# Designing a minibinder for CheW

The target is the chemotaxis protein CheW.

Target sequence: MELVGFRLEGEEFGVPIRDVREIIRMQEVTRVPHAPDFVEGVINLRGQIVPIIDLRRRLGMSPKESDRDTRIVIVELDGELAGFVVDSVTEVLRVLEDQIEPPPDMVVKQDYITGVGKLEDRLLILLDLCKVLSKEEQGKRRMVEEGEASEGLEVPKAPEEELCRMDRS

Starting binder: GNYRVRNKSSEPVSREEIKRMIKQFLDLPPSASDEELFDALDEALEREGGELDVFVFSPVRGRYFYFEIEPQ

A model of the two together, with the target as the first chain:
């Protein structure tokens, strides 16, 4: 499996290289009013408007100011381009299938993590950027305030007749 | 001038391979001379503020490569 490796904070991540179209330097981004806080804005890439995602914020990490190592990884997902801001691009590499382990049980609920690559000198956290983008509900919907009902949607489970409760969540 | 090329591709590449891939990235024909290549590279570096990221698929090697290039 070929990957583009990049760093966020002290962690290294990998994404499938076939999704990557370009790697460019950080540039000024046009902000979009009322966009989610993890959306930096948009850029004009040769006539195409490309949304730029602050990957640190999307993954719940502390924000970081851009520096000389900051890169935007331009990917194509379902026929559309998106850019992901990363602290640095580490390398383009191959990881053998026997070097990839499934994600630990505690991260199973993080469906955008697809595995862990074990290299001789480091670990890579493998990401599915499609799933990273499609995780719209970042809010902790779980935190239920006593006395405040979350009208948030929830999954319709097979057995339940407690309709009022369905948005406790 | 001279250029510093950081190979971030986990495989060694020869100087001639790097030139070939940079020509490809800059949309130069493979037959472009070294002078044509370095002139185009200087223009690209100037346009990009002194550093250039080259991400290309090499048909000869059958894989992607990534270089960070700057003048020395």
């Amino acid at each position: 499996m070929e990957l583009v490796g990049f760093r966020l904070e002290g962690e290294e991540f990998g994404v499938p290289i076939r999704d990557v179209r370009e790697i460019i330097r950080m540039q000024e981004v046009t902000r979009v009013p009322h966009a989610p806080d993890f959306v930096e804005g948009v850029i004009n890439l040769r006539g195409q408007i490309v949304p730029i995602i602050d990957l640190r914020r999307r993954l719940g990490m502390s924000p970081k100011e851009s520096d000389r190592d900051t890169r935007i990884v331009i990917v194509e997902l379902d026929g559309e381009l998106a850019g992901f801001v990363v602290d640095s691009v580490t390398e383009v590499l191959r990881v053998l299938e026997d070097q990839i382990e499934p994600p630990p049980d505690m991260v199973v609920k993080q469906d955008y993590i697809t595995g862990v690559g074990k290299l001789e000198d480091r670990l890579l956290i493998l990401l599915d950027l499609c799933k990273v983008l499609s995780k719209e509900e970042q809010g902790k919907r779980r935190m239920v305030e006593e006395g405040e009902a979350s009208e948030g949607l929830e999954v319709p489970k097979a057995p339940e007749e407690e309709l009022c409760r369905m948005d406790r969540s | 001038g001279n250029y510093r090329v950081r190979n971030k591709s986990s495989e060694p590449v020869s100087r001639e391979e790097i030139k070939r891939m940079i020509k490809q990235f800059l949309d130069l024909p493979p037959s472009a001379s070294d002078e044509e290549l370095f002139d185009a590279l200087d223009e690209a570096l100037e346009r990009e503020g002194g550093e250039l990221d080259v991400f290309v698929f090499s048909p000869v090697r059958g894989r992607y490569f990534y270089f960070e290039i700057e003048p020395q």

Every structure here is computed, and every verdict on binding comes from a predicted score rather than a measurement.

## 1. Position 55

What happens when binder phenylalanine 55 changes to lysine?

The modelled interaction gets far weaker. Phe55 sits among the target's Val4, Ile17, Val20, Arg21, Ile23 and Val92, whereas the lysine variant cannot be placed reliably. This largely nonpolar patch probably resists a buried charge.

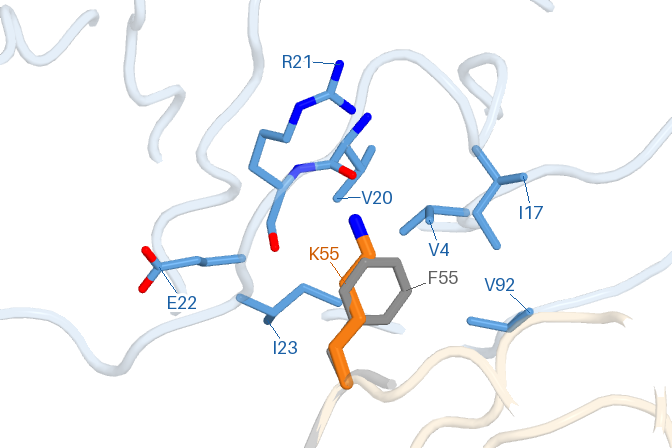
Phenylalanine 55 to lysine, overlaid on the earlier pose near target Ile17, Ile23 and Val92, with the old side chain gray, the new orange and target residues blue. Here and below, any dashes link polar atoms that lie close in one sampled model; the text goes by what most predictions agree on, which may be fewer bonds.

## 2. Position 68

What does reversing a binder charge, glutamate 68 to lysine, do?

The score hardly moves, and the starting design stays. A salt bridge with target Arg71 gives way to a hydrogen bond with the backbone of target Val89. The binder shifts, with gains and losses elsewhere that may balance.

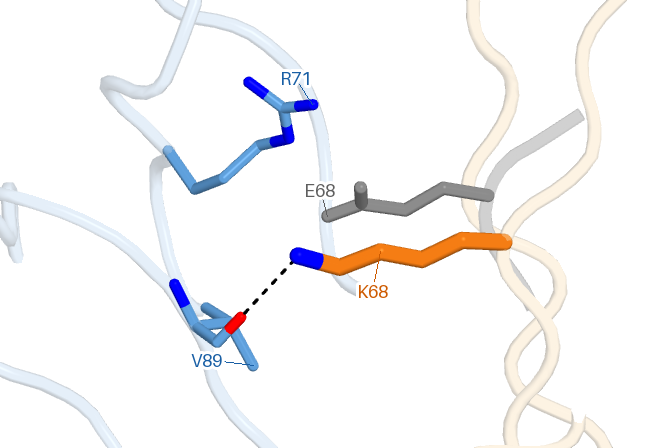
Glutamate 68 to lysine, beside target Arg71 and Val89.

## 3. Position 63

How does the binder fare with arginine 63 to histidine?

It is about level by the score, so the swap is dropped. Arg63 only grazes target Glu2 and Leu93, while histidine hydrogen-bonds to target Glu2 and Arg94 in a shifted pose. New bonds need not bring a net gain.

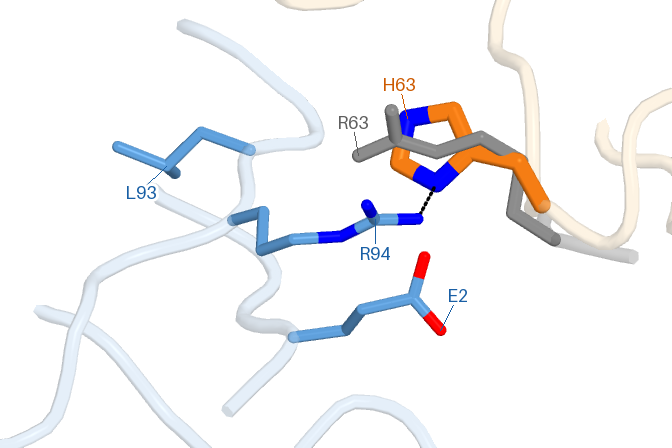
Arginine 63 to histidine, with target Glu2, Leu93 and Arg94.

## 4. Positions 12 and 48

What comes of pairing proline 12 to lysine with glutamate 48 to glutamine?

This binder is superior by the score and becomes the best design so far. Gln48, in its second helix, forms a backbone hydrogen bond with target Arg25, which Glu48 only brushed. Loop position 12 has no lasting contact either way, but neither swap is tested alone.

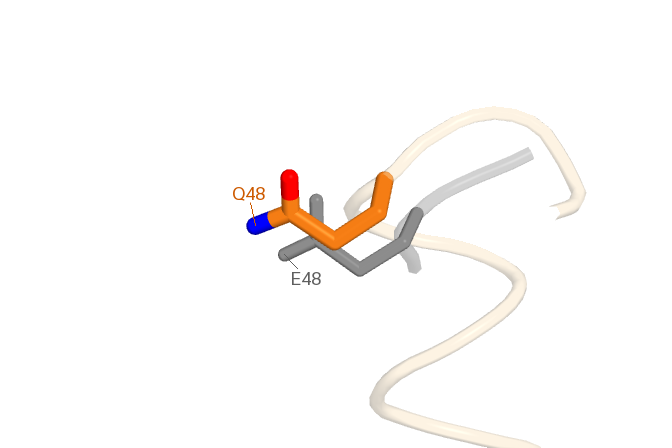
Glutamate 48 to glutamine, with no target residue near enough to draw.

## 5. Positions 4 and 15

What about arginine 4 to leucine with arginine 15 to lysine?

The modelled interaction gets stronger, and both swaps carry forward. Neither arginine held a steady contact. Now Leu4, on the binder's first strand, rests against target Leu163, while Lys15, on its first helix, meets target Cys164 and hydrogen-bonds to the backbone of Arg165. Binder Tyr3 also pairs backbones with target Met166, so the gain may come from engaging this stretch near the target's C-terminus.

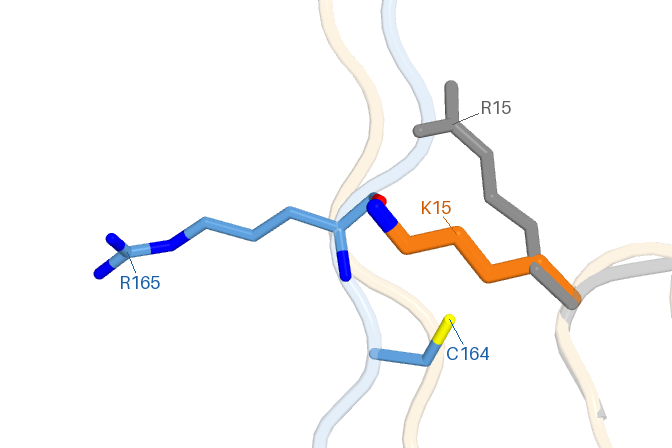
Arginine 15 to lysine near target Cys164 and Arg165, with the old binder overlaid on the new pose.

## 6. Positions 42 and 66

How do aspartate 42 to alanine and tyrosine 66 to glutamine affect the binder?

The result is far inferior by the score. Asp42 formed a salt bridge with target Arg168, and Tyr66 covered target Ile23, Val89 and Val92. No dependable pose remains, and losing either the charge pair or the ring could be responsible.

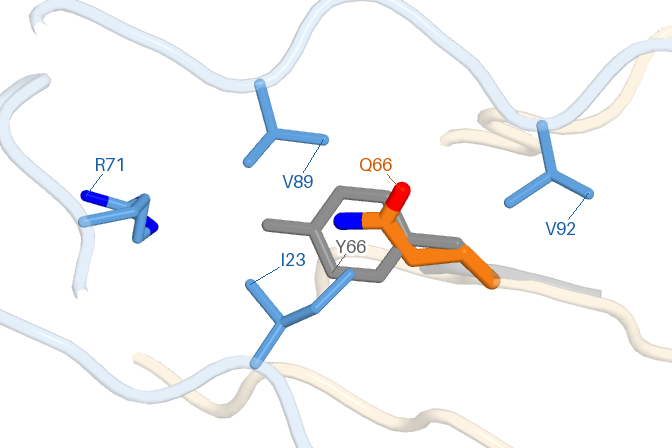
Tyrosine 66 to glutamine, with target Ile23, Arg71, Val89 and Val92.

## 7. Positions 18 and 53

What follows from isoleucine 18 to leucine plus aspartate 53 to tyrosine?

The modelled interaction gets much weaker. Binder residue 18 moves from target Cys164 to Met166. Tyr53 lies against target Ile23, Ile24, Arg25 and Arg71, but the salt bridges from binder Asp53 and Glu51 to Arg71 both vanish. The bulky ring may fit poorly, though the leucine could also contribute.

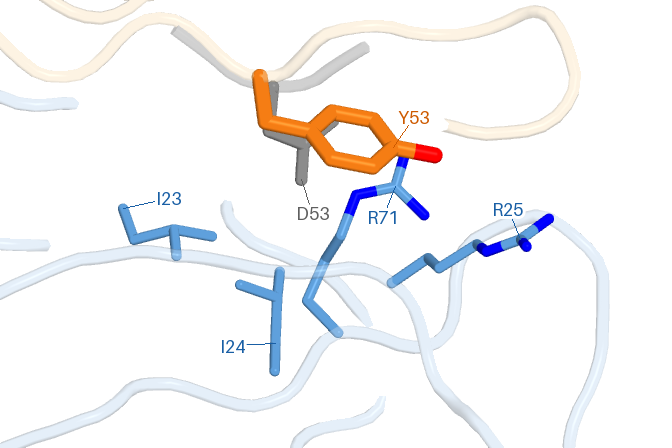
Aspartate 53 to tyrosine, against target Ile23, Ile24, Arg25 and Arg71.

## 8. Positions 13 and 64

Where do valine 13 to lysine and tyrosine 64 to valine lead?

By the score, this binder is far inferior, and its placement is uncertain. Val13 only skimmed target Glu162, while Tyr64 leaned on target Ile17. These modest contacts do not explain so large a drop.

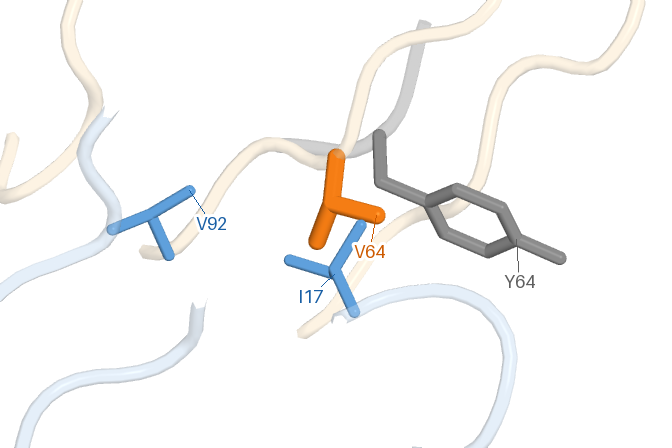
Tyrosine 64 to valine, near target Ile17 and Val92.

## 9. Position 53

What does aspartate 53 to proline do on its own?

The modelled interaction gets stronger, giving a new best design so far. On the binder's second strand, Pro53 gives up the salt bridge with target Arg71 and nestles against Ile23, Ile24, Arg25 and Arg71. Tyrosine reached the same residues in step 7, which suggests that a compact nonpolar shape suits this spot.

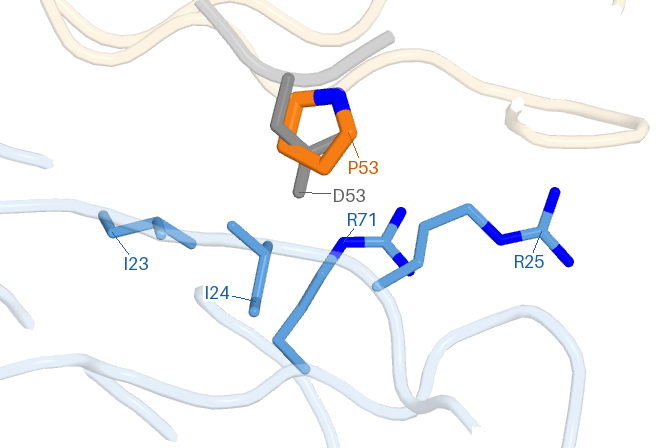
Aspartate 53 to proline, against target Ile23, Ile24, Arg25 and Arg71.

## 10. Position 5

What is the effect of trimming binder valine 5 to alanine?

The variant is inferior by the score, so valine stays. The backbone hydrogen bond with target Cys164 survives, but side-chain contact with Cys164 and Met166 goes. Strand pairing here seems to benefit from nonpolar bulk alongside it.

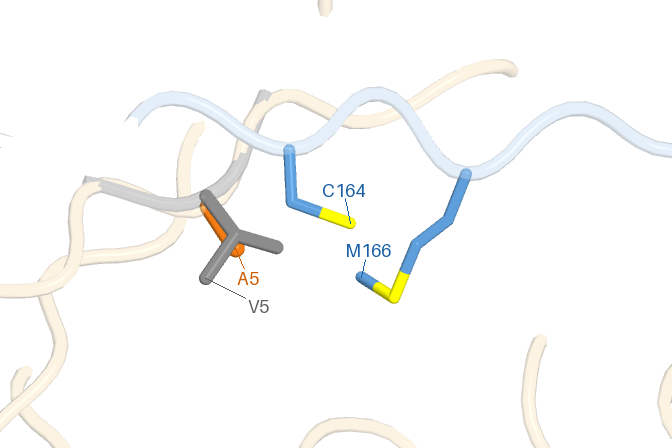
Valine 5 to alanine, beside target Cys164 and Met166.

## 11. Positions 38 and 66

How does the binder respond to phenylalanine 38 to tyrosine and tyrosine 66 to phenylalanine?

Its modelled interaction gets far weaker, leaving no trustworthy pose. Phe38 lay along target Met166, Asp167 and Arg168, and Tyr66 hydrogen-bonds to target Arg71 in the best design so far. Adding one hydroxyl, removing the other, or both could be the cause.

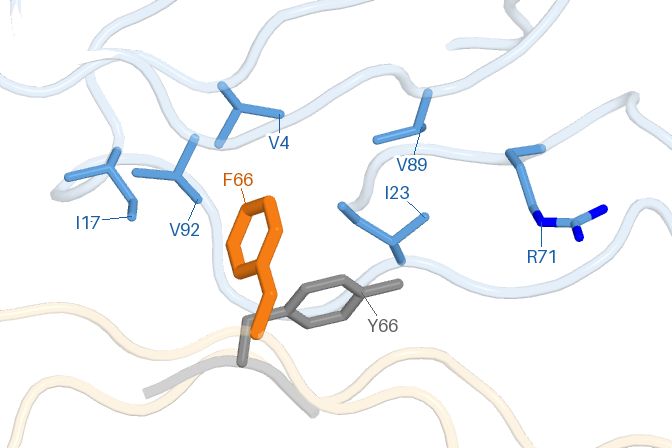
Tyrosine 66 to phenylalanine, among target residues including Ile23, Arg71, Val89 and Val92.

## 12. Positions 13 and 64

What happens with valine 13 to alanine and tyrosine 64 to serine?

The score is essentially unchanged, and neither swap is kept. Binder Ala13 retains the backbone hydrogen bond with target Glu162, and Ser64 still touches target Ile17. The drop in step 8 therefore probably reflects what was introduced more than what was removed.

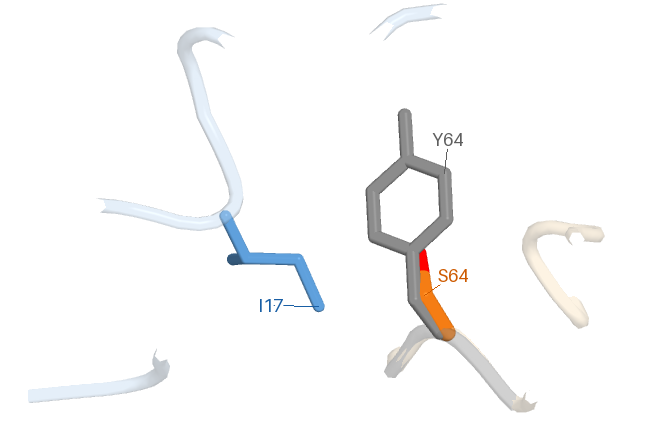
Tyrosine 64 to serine, beside target Ile17.

## 13. Positions 8 and 66

How do lysine 8 to arginine and tyrosine 66 to leucine fare together?

The pair is far inferior by the score, with no reliable placement. Binder Lys8 linked the backbones of target Val89 and Val92 and formed a salt bridge with Glu161. Leucine lacks the ring and hydroxyl that Tyr66 presented to the target. Every Tyr66 replacement has accompanied a steep drop, though always with a second swap.

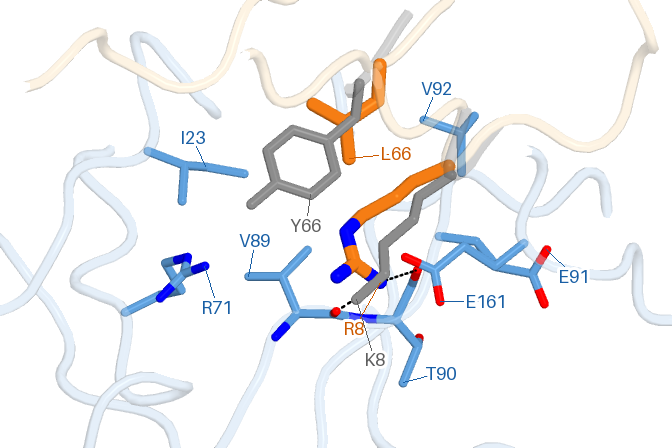
Lysine 8 to arginine and tyrosine 66 to leucine, near target Ile23, Arg71, Val89, Val92 and Glu161.

## 14. Position 48

What does shortening binder glutamine 48 to asparagine do?

The modelled interaction gets much weaker. Asn48 loses the backbone hydrogen bond with target Arg25, merely brushing it and Gln27. The binder shifts and makes new contacts, but its Lys8 lets go of target Val89 and Val92. Side-chain length may help hold the pose.

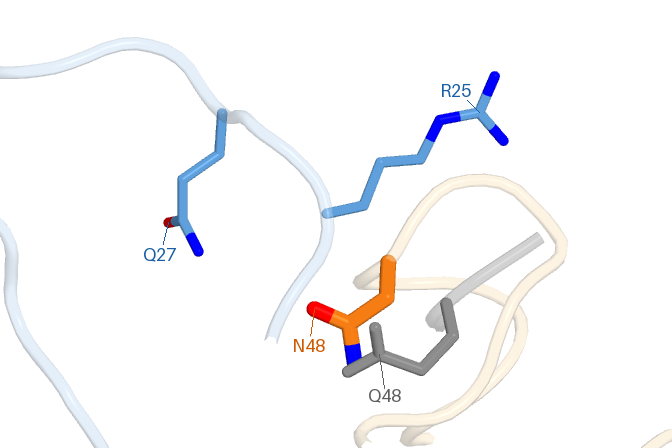
Glutamine 48 to asparagine, near target Arg25 and Gln27.

## 15. Position 8

And if binder lysine 8 changes to isoleucine?

This design is far inferior by the score. Ile8 only grazes target residues 89 to 92, losing the hydrogen bonds there and the salt bridge with Glu161. Binder Tyr66 also loses its bond to target Arg71. Lysine's reach and charge probably help tie these parts of the site together.

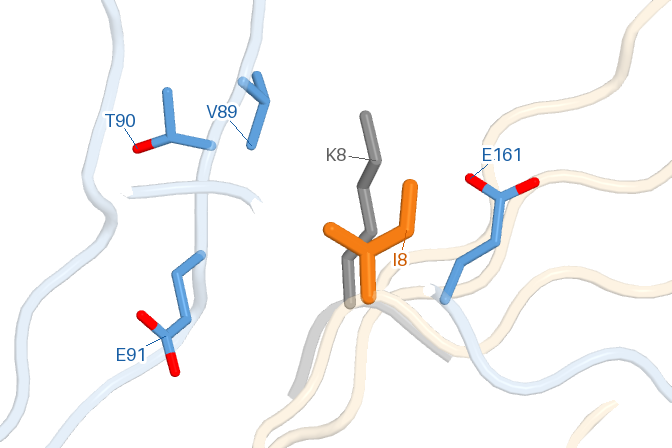
Lysine 8 to isoleucine, with target Val89, Thr90, Glu91 and Glu161.

## 16. Positions 13 and 55

What results from valine 13 to alanine with phenylalanine 55 to leucine?

The modelled interaction holds about steady, and the swaps are set aside. Binder Ala13 keeps its backbone bond to target Glu162. Leu55 contacts only target Ile23, but new bonds from binder Gly62 and Tyr64 to target Arg94 and Glu2 may compensate. Unlike lysine, leucine keeps the patch nonpolar.

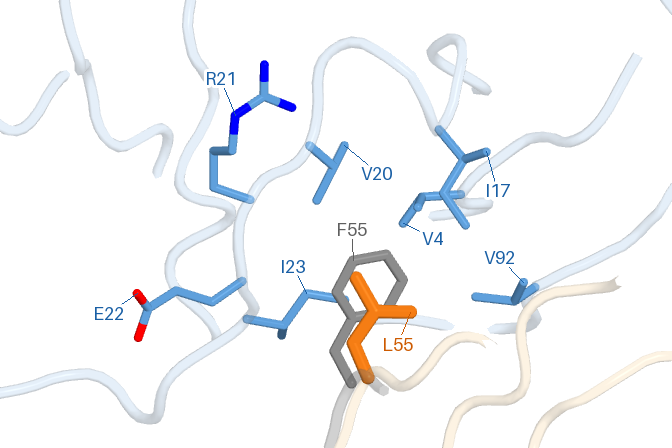
Phenylalanine 55 to leucine, among target residues including Val4, Ile17, Ile23 and Val92.

## 17. Positions 12 and 48

What do lysine 12 to glutamate and glutamine 48 to glutamate bring?

They roughly tie by the score and are not carried forward. Binder Glu12 still touches target Glu162, Glu48 keeps the backbone bond with target Arg25, and binder Glu51 gains a salt bridge with that arginine. Together with step 14, this suggests that length matters more than charge at 48.

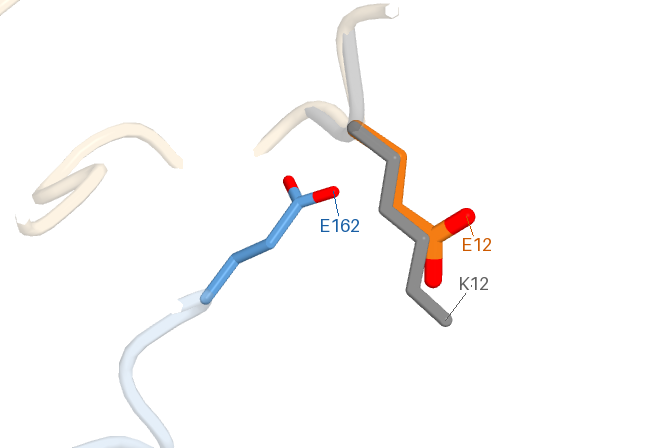
Lysine 12 to glutamate, beside target Glu162.

## 18. Positions 63 and 64

How do arginine 63 to lysine and tyrosine 64 to histidine play out?

The modelled interaction is much the same, so the best design so far stands. Binder Lys63 gains a salt bridge with target Glu2, and His64 stays against target Ile17. Lost contacts with target Val92 and Leu93 may offset the bridge.

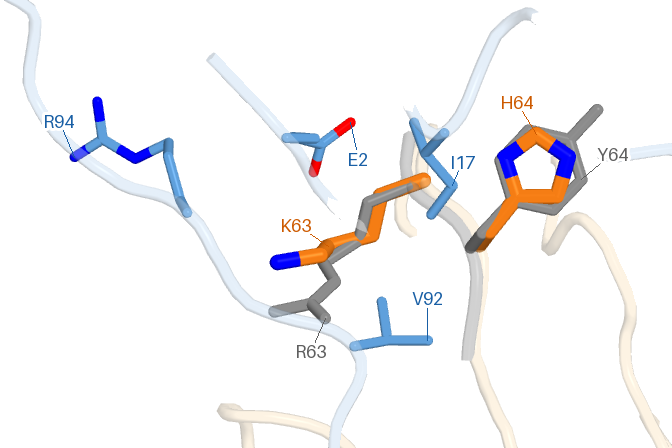
Arginine 63 to lysine and tyrosine 64 to histidine, with target Glu2, Ile17, Val92 and Arg94.

## What CheW wants from a binder

The best design overall comes from step 9. It carries Leu4, Lys12, Lys15, Gln48 and Pro53, is far superior to the start by the score, and has a confidently predicted interface.

Final binder: GNYLVRNKSSEKVSKEEIKRMIKQFLDLPPSASDEELFDALDEALERQGGELPVFVFSPVRGRYFYFEIEPQ

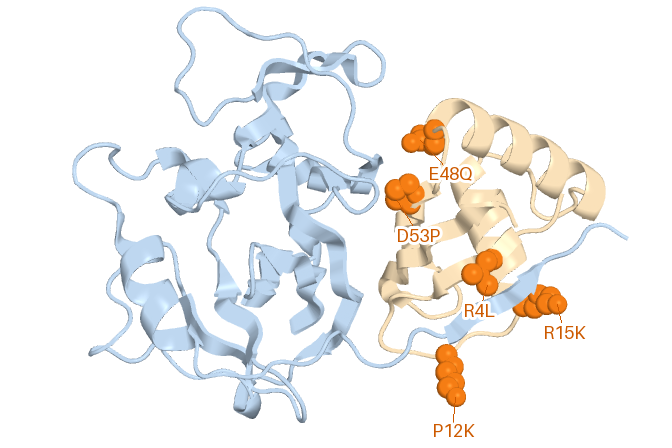
The whole final complex, with the target pale blue, the binder pale orange and changed side chains as orange spheres.

The predictions favor nonpolar cover for the target surface around Ile23 and Val92: a compact proline at binder position 53, phenylalanine or leucine at 55, and probably tyrosine at 66, which also hydrogen-bonds to target Arg71. Acidic binder residues 51, 68 and 70 meet target Arg68 and Arg71, although not every salt bridge is needed.

They also favor pairing the binder's first strand with target residues 162 to 166, supported by valine at binder position 5 and by Leu4 and Lys15, which were tested only together. Binder Lys8 connects this region with the backbone around target Val92. At binder position 48, glutamine or glutamate appears to supply suitable length, while 12, 63 and 64 accept several side chains.

The single swaps to avoid in the binder are lysine at 55, isoleucine at 8, asparagine at 48 and alanine at 5. Replacing Tyr66, or introducing Tyr53, Lys13 or Val64, also looks unfavorable, though those predictions come only from paired swaps.